Q: The target is the LPS-assembly lipoprotein LptE from Betaproteobacteria: MKAHAFTLQSWARRCLLAACLVGLSGCGFQLRQPPNFAFKTIYTAVAPNSLMGIELKRHLAAVGGVTLLTDPLERKNADVVLDILSEAREKVVVGVNSSGQVREFQLRLKFRFRLRTPDGKDLIPDTEIVQQRDISFSESAALSKEAEEAQLYRSMQSDVVQQLLRRLAAVKAF

The starting design is a 66-residue minibinder: QPPLSPEQRENYRNNYEYIQQLQRLLEKTKDPEDREFLEEDLRLQQEYAQEQYGDEYYLYFFRYNQ

Modelled complex:
Amino acid sequence: MKAHAFTLQSWARRCLLAACLVGLSGCGFQLRQPPNFAFKTIYTAVAPNSLMGIELKRHLAAVGGVTLLTDPLERKNADVVLDILSEAREKVVVGVNSSGQVREFQLRLKFRFRLRTPDGKDLIPDTEIVQQRDISFSESAALSKEAEEAQLYRSMQSDVVQQLLRRLAAVKAF
Amino acid sequence: QPPLSPEQRENYRNNYEYIQQLQRLLEKTKDPEDREFLEEDLRLQQEYAQEQYGDEYYLYFFRYNQ
């Protein structure tokens, strides 16, 4: 009885651990599968050395499976054409003290894009992505706050491009 | 409008130079389909630059890059 019960409990513990490992692997694997784009080449007229151009290239390389074309003479051979329509920065007061002095800003990045076929069919119409970050106001640390603001905008631009790529990956066969 | 950061100024310069490159490419291109694509791309880039930097963008770089 003791040897039989001990063996069953040890076997059940090993099966439970195995089932957990299989379950974790299956769930994690399915949830983290890379995006499967419906296209292999994407053209954009964004200046390659611009901040947006560098971010697009970096993120597309990290995702894989899609080649960025930047030569205008290659546009007709691309599967899709990405138009960046605007990238607006806003700084809005969101906090004041009891004397009405500014204490906090919200930085906003508003990004508009569309995706088309080379012959002009809309795959994604003019679409806006908004990112925002809060930054405290400090007169005594103005230079460090300017550097912080610049880093927050770079972070927002990176997140905009990441969200852009998720929108591109949602495109079905066309 | 607040003064531009060093990164924003470099970004302006790169965008301005790219627009100039598209204009030169358009002048050399004869194929009607390729010309239509270049004209559309040029228009979008000019609209993008004006939206992002305003009307003073062109005057600023023209004035300070001579």
């Amino acid at each position: 009885m003791k040897a039989h019960a001990f063996t069953l409990q040890s076997w059940a513990r090993r099966c439970l651990l195995a089932a957990c490992l299989v379950g974790l692997s299956g769930c994690g694997f399915q949830l983290r599968q890379p995006p499967n784009f419906a296209f292999k080449t994407i053209y954009t007229a964004v200046a390659p050395n611009s901040l947006m151009g560098i971010e697009l290239k970096r993120h597309l390389a990290a995702v894989g499976g899609v080649t960025l074309l930047t030569d205008p003479l290659e546009r007709k051979n691309a599967d899709v054409v990405l138009d960046i329509l605007s990238e607006a920065r806003e700084k809005v007061v969101v906090g004041v003290n009891s004397s009405g002095q500014v204490r906090e800003f919200q930085l906003r990045l508003k990004f508009r894009f569309r995706l088309r076929t080379p012959d002009g069919k809309d795959l994604i119409p003019d679409t806006e992505i908004v990112q925002q970050r809060d930054i405290s106001f400090s007169e005594s640390a103005a230079l460090s706050k300017e550097a912080e603001e610049a880093q927050l905008y770079r972070s927002m631009q990176s997140d905009v491009v990441q969200q852009l790529l998720r929108r591109l990956a949602a495109v079905k066969a066309f | 409008q607040p003064p531009l950061s060093p990164e924003q100024r470099e970004n302006y310069r790169n965008n301005y130079e790219y627009i100039q490159q598209l204009q030169r490419l358009l002048e050399k291109t004869k194929d009607p389909e390729d010309r239509e694509f270049l004209e559309e791309d040029l228009r979008l880039q000019q609209e993008y630059a004006q939206e992002q930097y305003g009307d003073e963008y062109y005057l600023y770089f023209f004035r300070y890059n001579q």

How does it sit on the target?

A: The structures and outcomes discussed here all come from computation, not experiment. The binder uses two helices. Its first runs along the target's Ala45 to Leu51 stretch and also reaches Pro72, Leu73 and Arg154. Its second crosses from the target's Arg75 and Lys76 onto the strands carrying Tyr43, Asp83 to Glu87, and Arg116. Each trial is compared with the parent sequence, meaning the best design so far.

Q: Binder Leu38, in the second helix, rests against target Pro72. Would the Leu38Ile variant outcompete the parent sequence for the target?

A: Plausibly not; they are predicted to be evenly matched. Ile38 only grazes target Pro72 and Leu73, while binder Gln52 gains contact with target Glu87. A hydrophobic residue of the same size seems tolerated, but Leu38 stays.

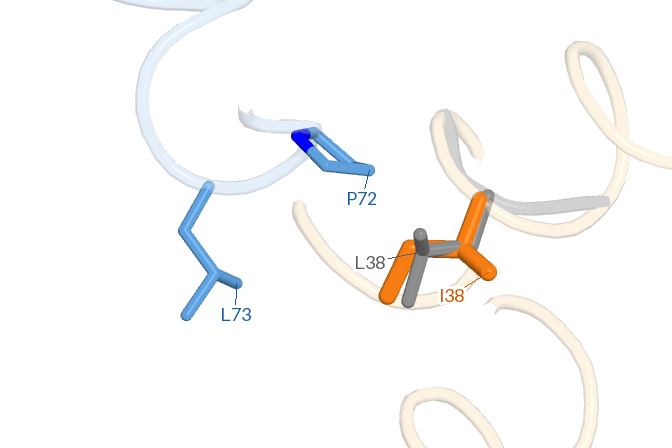
Leu38Ile beside target Pro72 and Leu73, with the old side chain gray, the new one orange and target residues blue. Here and below, any dashes link polar atoms that lie close in one sampled model; the text counts only contacts that most of the models share.

Q: Binder Glu40, in the second helix, forms salt bridges with target Arg75 and Arg116. How does Glu40Leu rate as a modification?

A: Very harmful to predicted binding, most likely, and it is dropped. The variant has no reliable placement on the target. Leucine cannot pair with either arginine, which probably costs the helix an electrostatic anchor.

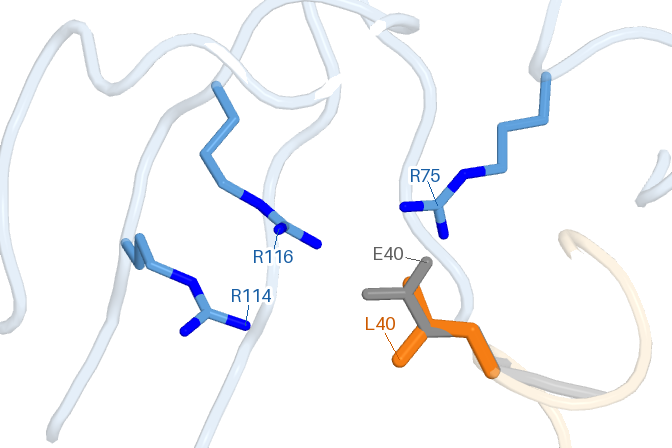
Glu40Leu with target Arg75, Arg114 and Arg116.

Q: What is the expected effect of Leu38Phe, back at the binder leucine that touches target Pro72?

A: It is expected to diminish binding greatly, so Leu38 stays. No convincing bound arrangement emerges. Since isoleucine is tolerated, the likely problem is fitting a larger, rigid ring against the proline.

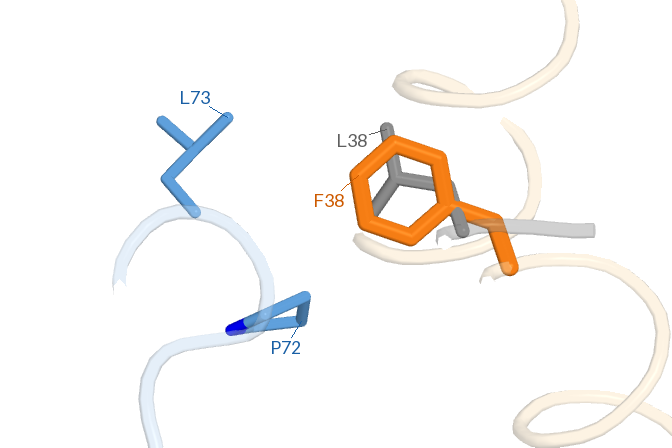
Leu38Phe next to target Pro72 and Leu73.

Q: Binder Glu7, in the first helix, makes a salt bridge with target Arg154. Would Glu7Ala outcompete the parent sequence?

A: No, it is predicted to lose, and it is not kept. Its position on the target is uncertain. Alanine removes both the charge and the reach of glutamate, and this trial alone cannot say which matters.

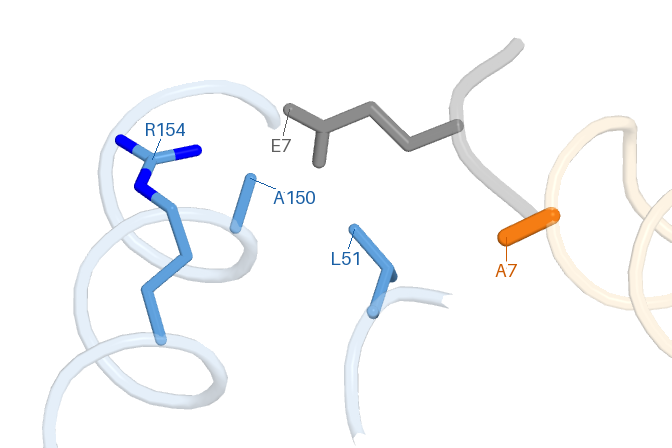
Glu7Ala with target Leu51, Ala150 and Arg154.

Q: How does Glu7Asp rate, shortening that same partner of target Arg154?

A: Most likely neutral for predicted binding, so Glu7 remains. Asp7 makes no persistent contact with the target, yet it avoids alanine's penalty. That suggests a negative charge in this neighbourhood matters more than a direct salt bridge.

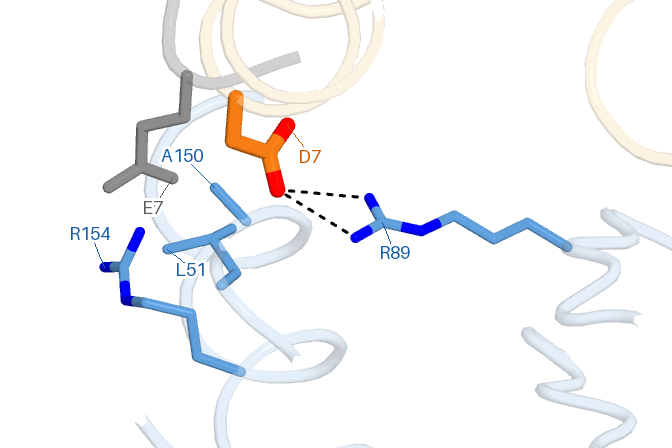
Glu7Asp with target Leu51, Arg89, Ala150 and Arg154.

Q: Binder Tyr48, in the second helix, lies against target Ile84 and Glu87 and hydrogen-bonds to that glutamate. What is expected of Tyr48Trp?

A: Binding is expected to fall sharply, and the mutation is discarded. There is no dependable model of the complex. Tryptophan is still aromatic, but it is bulkier and lacks the hydroxyl, so it may fit the strand poorly or miss the hydrogen bond.

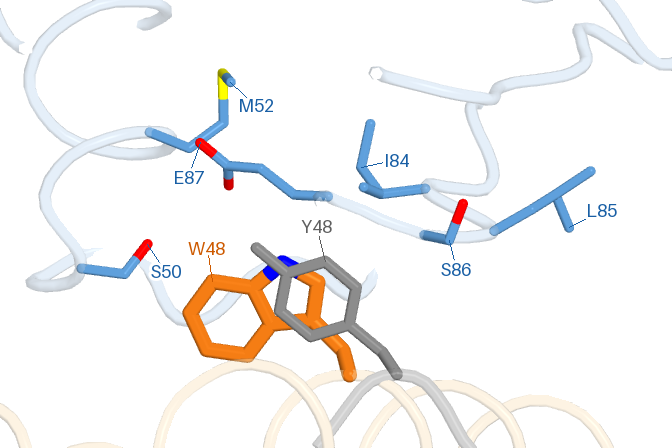
Tyr48Trp with target Ser50, Met52 and Ile84 through Glu87.

Q: Binder Asn11, in the first helix, touches target Ser50 and Leu51 and hydrogen-bonds to the Leu51 backbone. Would Asn11Asp outcompete the parent sequence?

A: Yes, plausibly it would, by a large predicted margin, and it becomes the new parent sequence. Asp11 keeps the same contacts. Elsewhere, the backbone of binder Phe37 gains a hydrogen bond to target Arg75, while target Ala45 loses its contact with binder Tyr18 and its backbone hydrogen bond with binder Gln45.

These shifts do not readily explain so large a gain. One possibility is that a carboxylate accepts a stronger hydrogen bond from the backbone NH of target Leu51, which sits at the start of a helix, where negative charge is often favored.

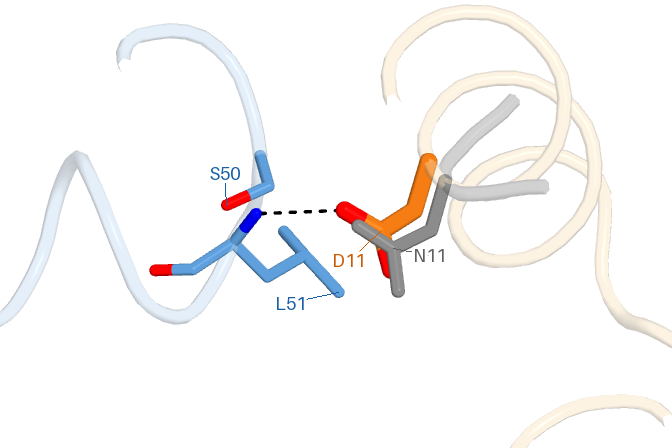
Asn11Asp beside target Ser50 and Leu51.

Q: In this parent sequence, Asp41 of the second helix touches target Tyr43 and Ala45, hydrogen-bonds to that tyrosine and forms a salt bridge with target Arg75. How does Asp41Asn rate?

A: Severely harmful, according to the prediction, so Asp41 stays. The variant cannot be placed with confidence. Asparagine is nearly the same size but neutral, with a hydrogen-bond donor replacing an acceptor, which points to a need for the carboxylate itself.

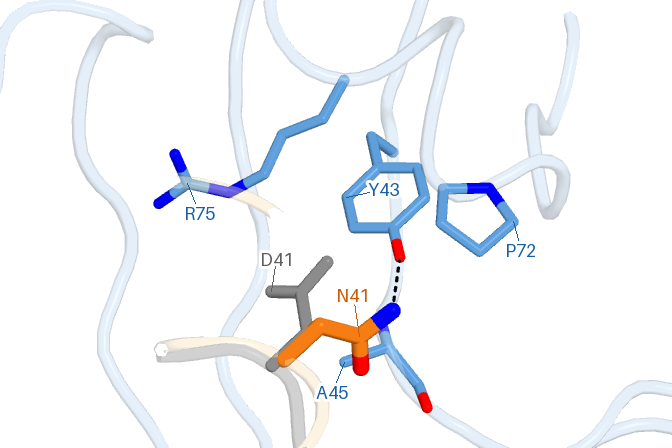
Asp41Asn among target Tyr43, Ala45, Pro72 and Arg75.

Q: Binder Tyr18, in the first helix, leans on the target loop at Ala47 and Pro48. What should Tyr18Val do to binding?

A: It is expected to weaken binding greatly and is not carried forward. Val18 reaches target Ala47 but not Pro48. Binder Asp11 loses its packing and hydrogen bond with target Leu51, and binder Asn14 loses its hydrogen bond to the target's Asn49 backbone.

New contacts from binder Glu7, Asn14 and Tyr48 to target Arg89, Ala47 and Leu85, respectively, do not compensate. The large ring probably seats the helix so that its polar residues meet the target backbone.

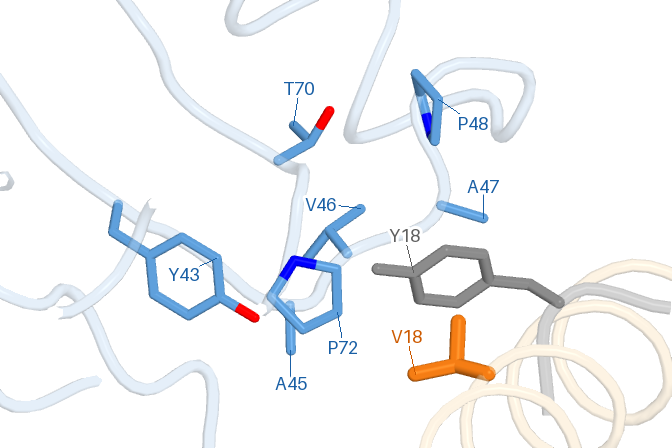
Tyr18Val with target residues including Ala45 through Pro48, Thr70 and Pro72.

Q: With Asp11 present, binder Glu7 touches target Leu51 and still pairs with Arg154. Would Glu7Ala outcompete this parent sequence?

A: No, the prediction again has it losing, and Glu7 is retained. Ala7 has no lasting target contact, although binder Tyr18 regains target Ala45. The added acid at binder position 11 apparently cannot stand in for the one at position 7.

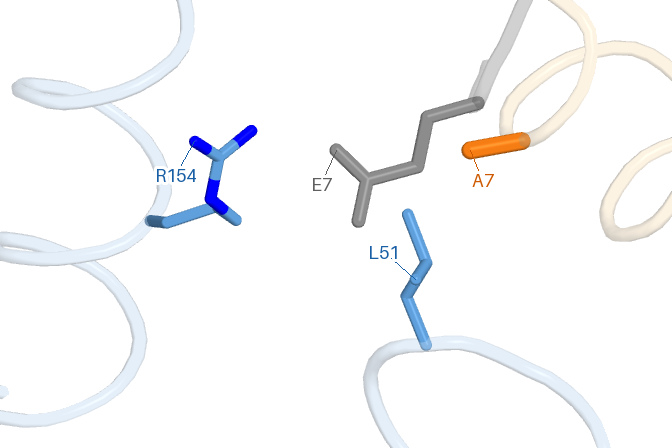
Glu7Ala with target Leu51 and Arg154.

Q: How does Asp41Trp rate, replacing the binder acid that meets target Tyr43, Ala45 and Arg75?

A: Most likely very harmful to modelled binding, so it is set aside. No trustworthy pose is found. The big ring may crowd the site, but since asparagine also fares badly, losing the carboxylate could be reason enough.

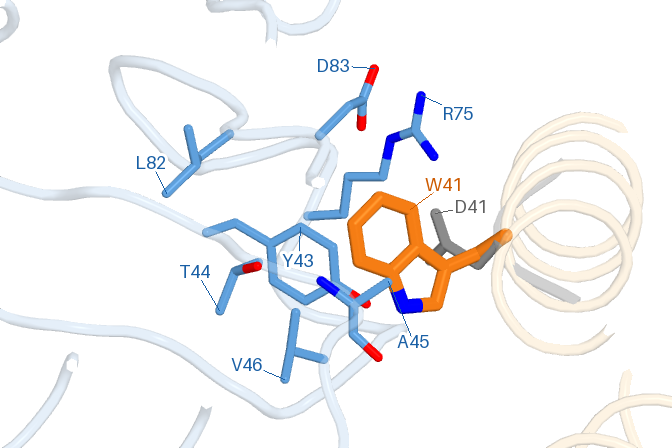
Asp41Trp laid onto the earlier design's pose, with target residues including Tyr43, Ala45, Arg75 and Asp83.

Q: Binder Asp11 sits against target Ser50 and Leu51, bonding to the latter's backbone. What is the expected effect of Asp11Leu?

A: A large drop in binding is expected, so Asp11 stays. How this variant would dock is unclear. Asparagine and aspartate can both accept a hydrogen bond from the backbone, whereas leucine's side chain cannot and may bury that polar group without a partner.

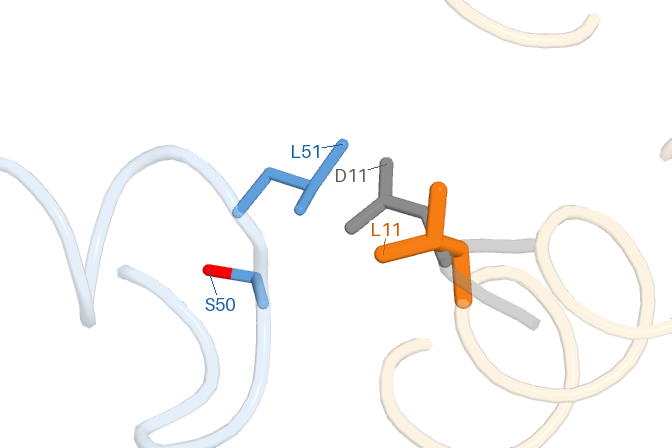
Asp11Leu beside target Ser50 and Leu51.

Q: Glu40Lys reverses the charge of the binder residue paired with target Arg75 and Arg116. Would it outcompete the parent sequence?

A: No, it is predicted to lose heavily, and Glu40 is kept. The binder finds no well-defined position. The arginines would presumably repel lysine, and the earlier leucine result suggests that avoiding repulsion is not enough: this patch favors an acid.

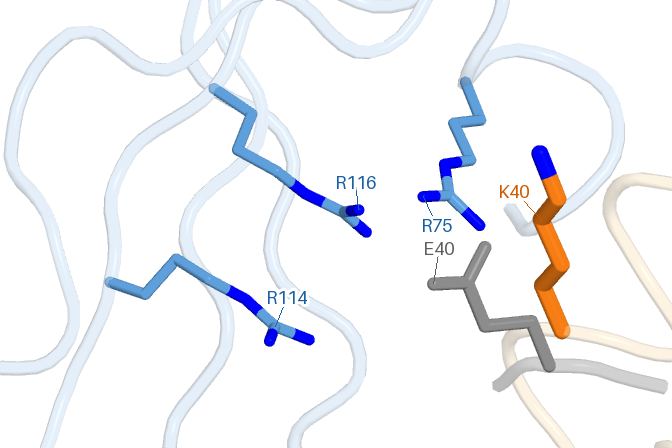
Glu40Lys with target Arg75, Arg114 and Arg116.

Q: Binder Glu51, in the second helix, touches target Ser86. How does Glu51Ser rate?

A: Beneficial for predicted binding, most likely, and it joins Asp11 in the parent sequence. Ser51 keeps the contact with target Ser86 and adds a hydrogen bond to the backbone of target Glu87. Its short side chain seems well suited to meeting the strand, and removing a negative charge near that glutamate may also help.

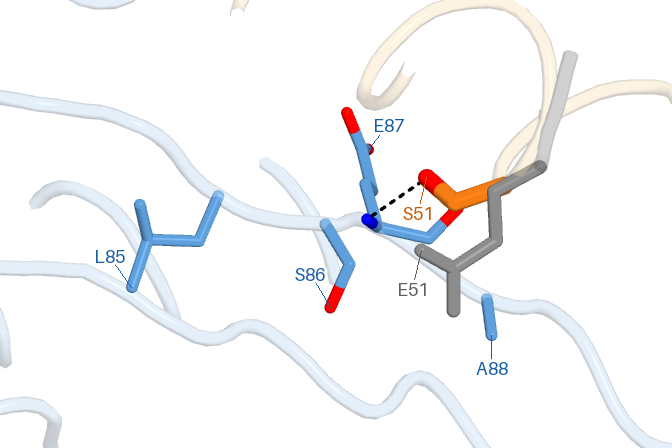
Glu51Ser along target Leu85, Ser86, Glu87 and Ala88.

Q: Binder Tyr48 now covers target Ile84, Ser86 and Glu87, still hydrogen-bonding to the glutamate. What is expected of Tyr48Asn?

A: It is expected to diminish binding, so Tyr48 remains. Asn48 touches target Ser86 and bonds to the Glu87 backbone, but gives up the packing against Ile84 and Glu87. Binder Asp34 also loses target Leu73.

There are gains elsewhere: binder Asn14 hydrogen-bonds to target Asn49, binder Tyr18 touches target Ala45, and binder Glu40 pairs with target Arg114. These apparently cannot replace the ring. Taken with the tryptophan result, this suggests the site favors tyrosine's particular size and hydroxyl.

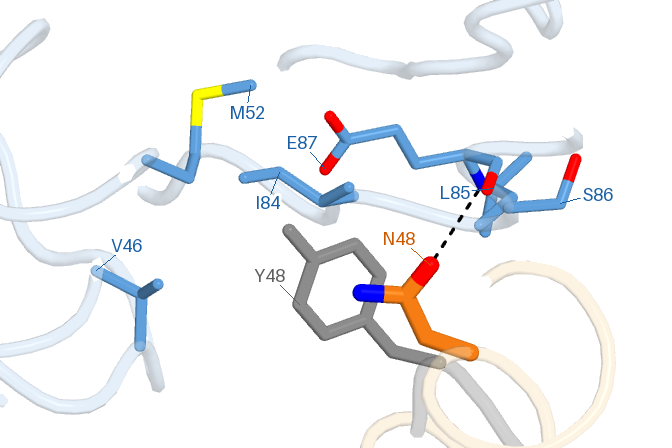
Tyr48Asn with target Val46, Met52 and Ile84 through Glu87.

Q: Binder Gln8, in the first helix, only brushes target Arg89. Would Gln8Met outcompete the parent sequence?

A: Plausibly not; the two look level in the prediction, and Gln8 stays. Met8 does settle against target Arg89, but this contact is probably too peripheral to add much.

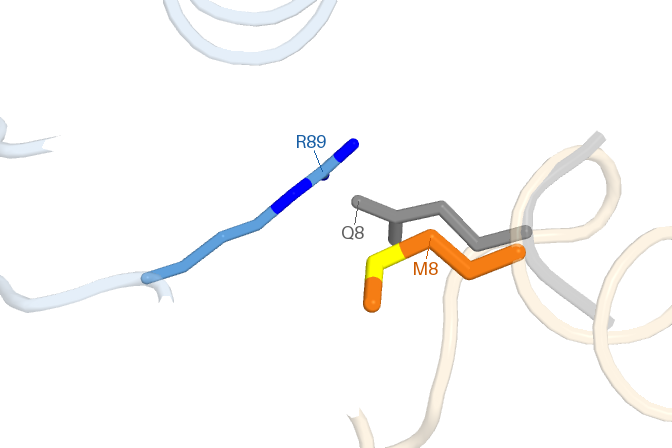
Gln8Met next to target Arg89.

Q: Binder Gln52, in the second helix, touches target Glu87 and hydrogen-bonds to it. How does Gln52Leu rate?

A: Neutral for computed binding, most likely, so it is not adopted. Leu52 keeps the contact without the hydrogen bond, and binder Tyr53 gains contact with target Arg89. Either that bond contributes little or the new packing offsets its loss.

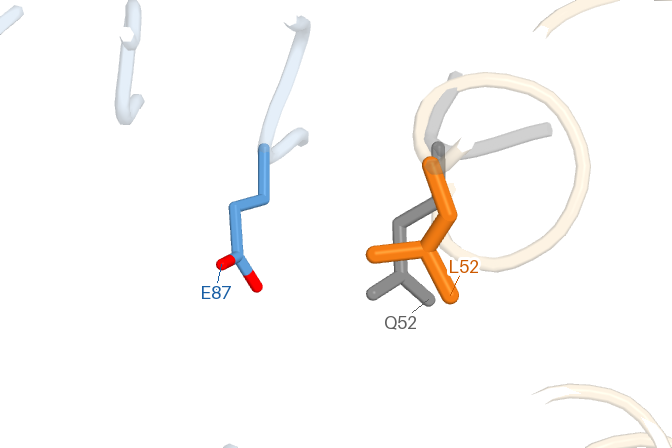
Gln52Leu next to target Glu87.

Q: Which design is best overall?

A: The one carrying Asn11Asp and Glu51Ser, which has a confidently modelled interface and is predicted to bind far better than the starting design: QPPLSPEQREDYRNNYEYIQQLQRLLEKTKDPEDREFLEEDLRLQQEYAQSQYGDEYYLYFFRYNQ

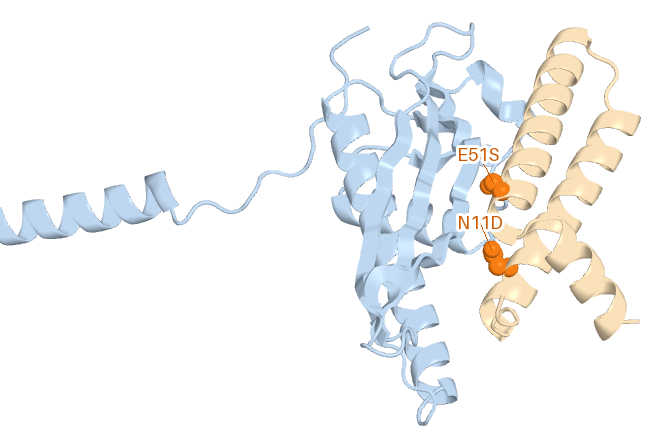
The whole final complex, with the target pale blue, the binder pale orange and the side chains changed by Asn11Asp and Glu51Ser as orange spheres.

Q: What does this target want from a binder?

A: The predictions favor acids facing its arginines: binder Glu40 at target Arg75 and Arg116, binder Asp41 at target Arg75 and Tyr43, and either glutamate or aspartate at binder position 7, near target Arg154. They also favor short polar residues that meet the target's backbone, with binder Asp11 at Leu51 and binder Ser51 at Glu87.

For packing, they favor the binder's tyrosines, with Tyr18 on the target's Ala47 and Pro48 and Tyr48 along its Ile84 to Glu87 strand. Binder position 38 suits leucine or isoleucine beside target Pro72, while positions 8 and 52 each tolerate the hydrophobic replacement tried, without benefit.

In the binder, the predictions argue against removing the charge at 7, 40 or 41, reversing it at 40, placing leucine at 11, shrinking Tyr18 or Tyr48, and putting a bulkier aromatic residue at 38 or 48.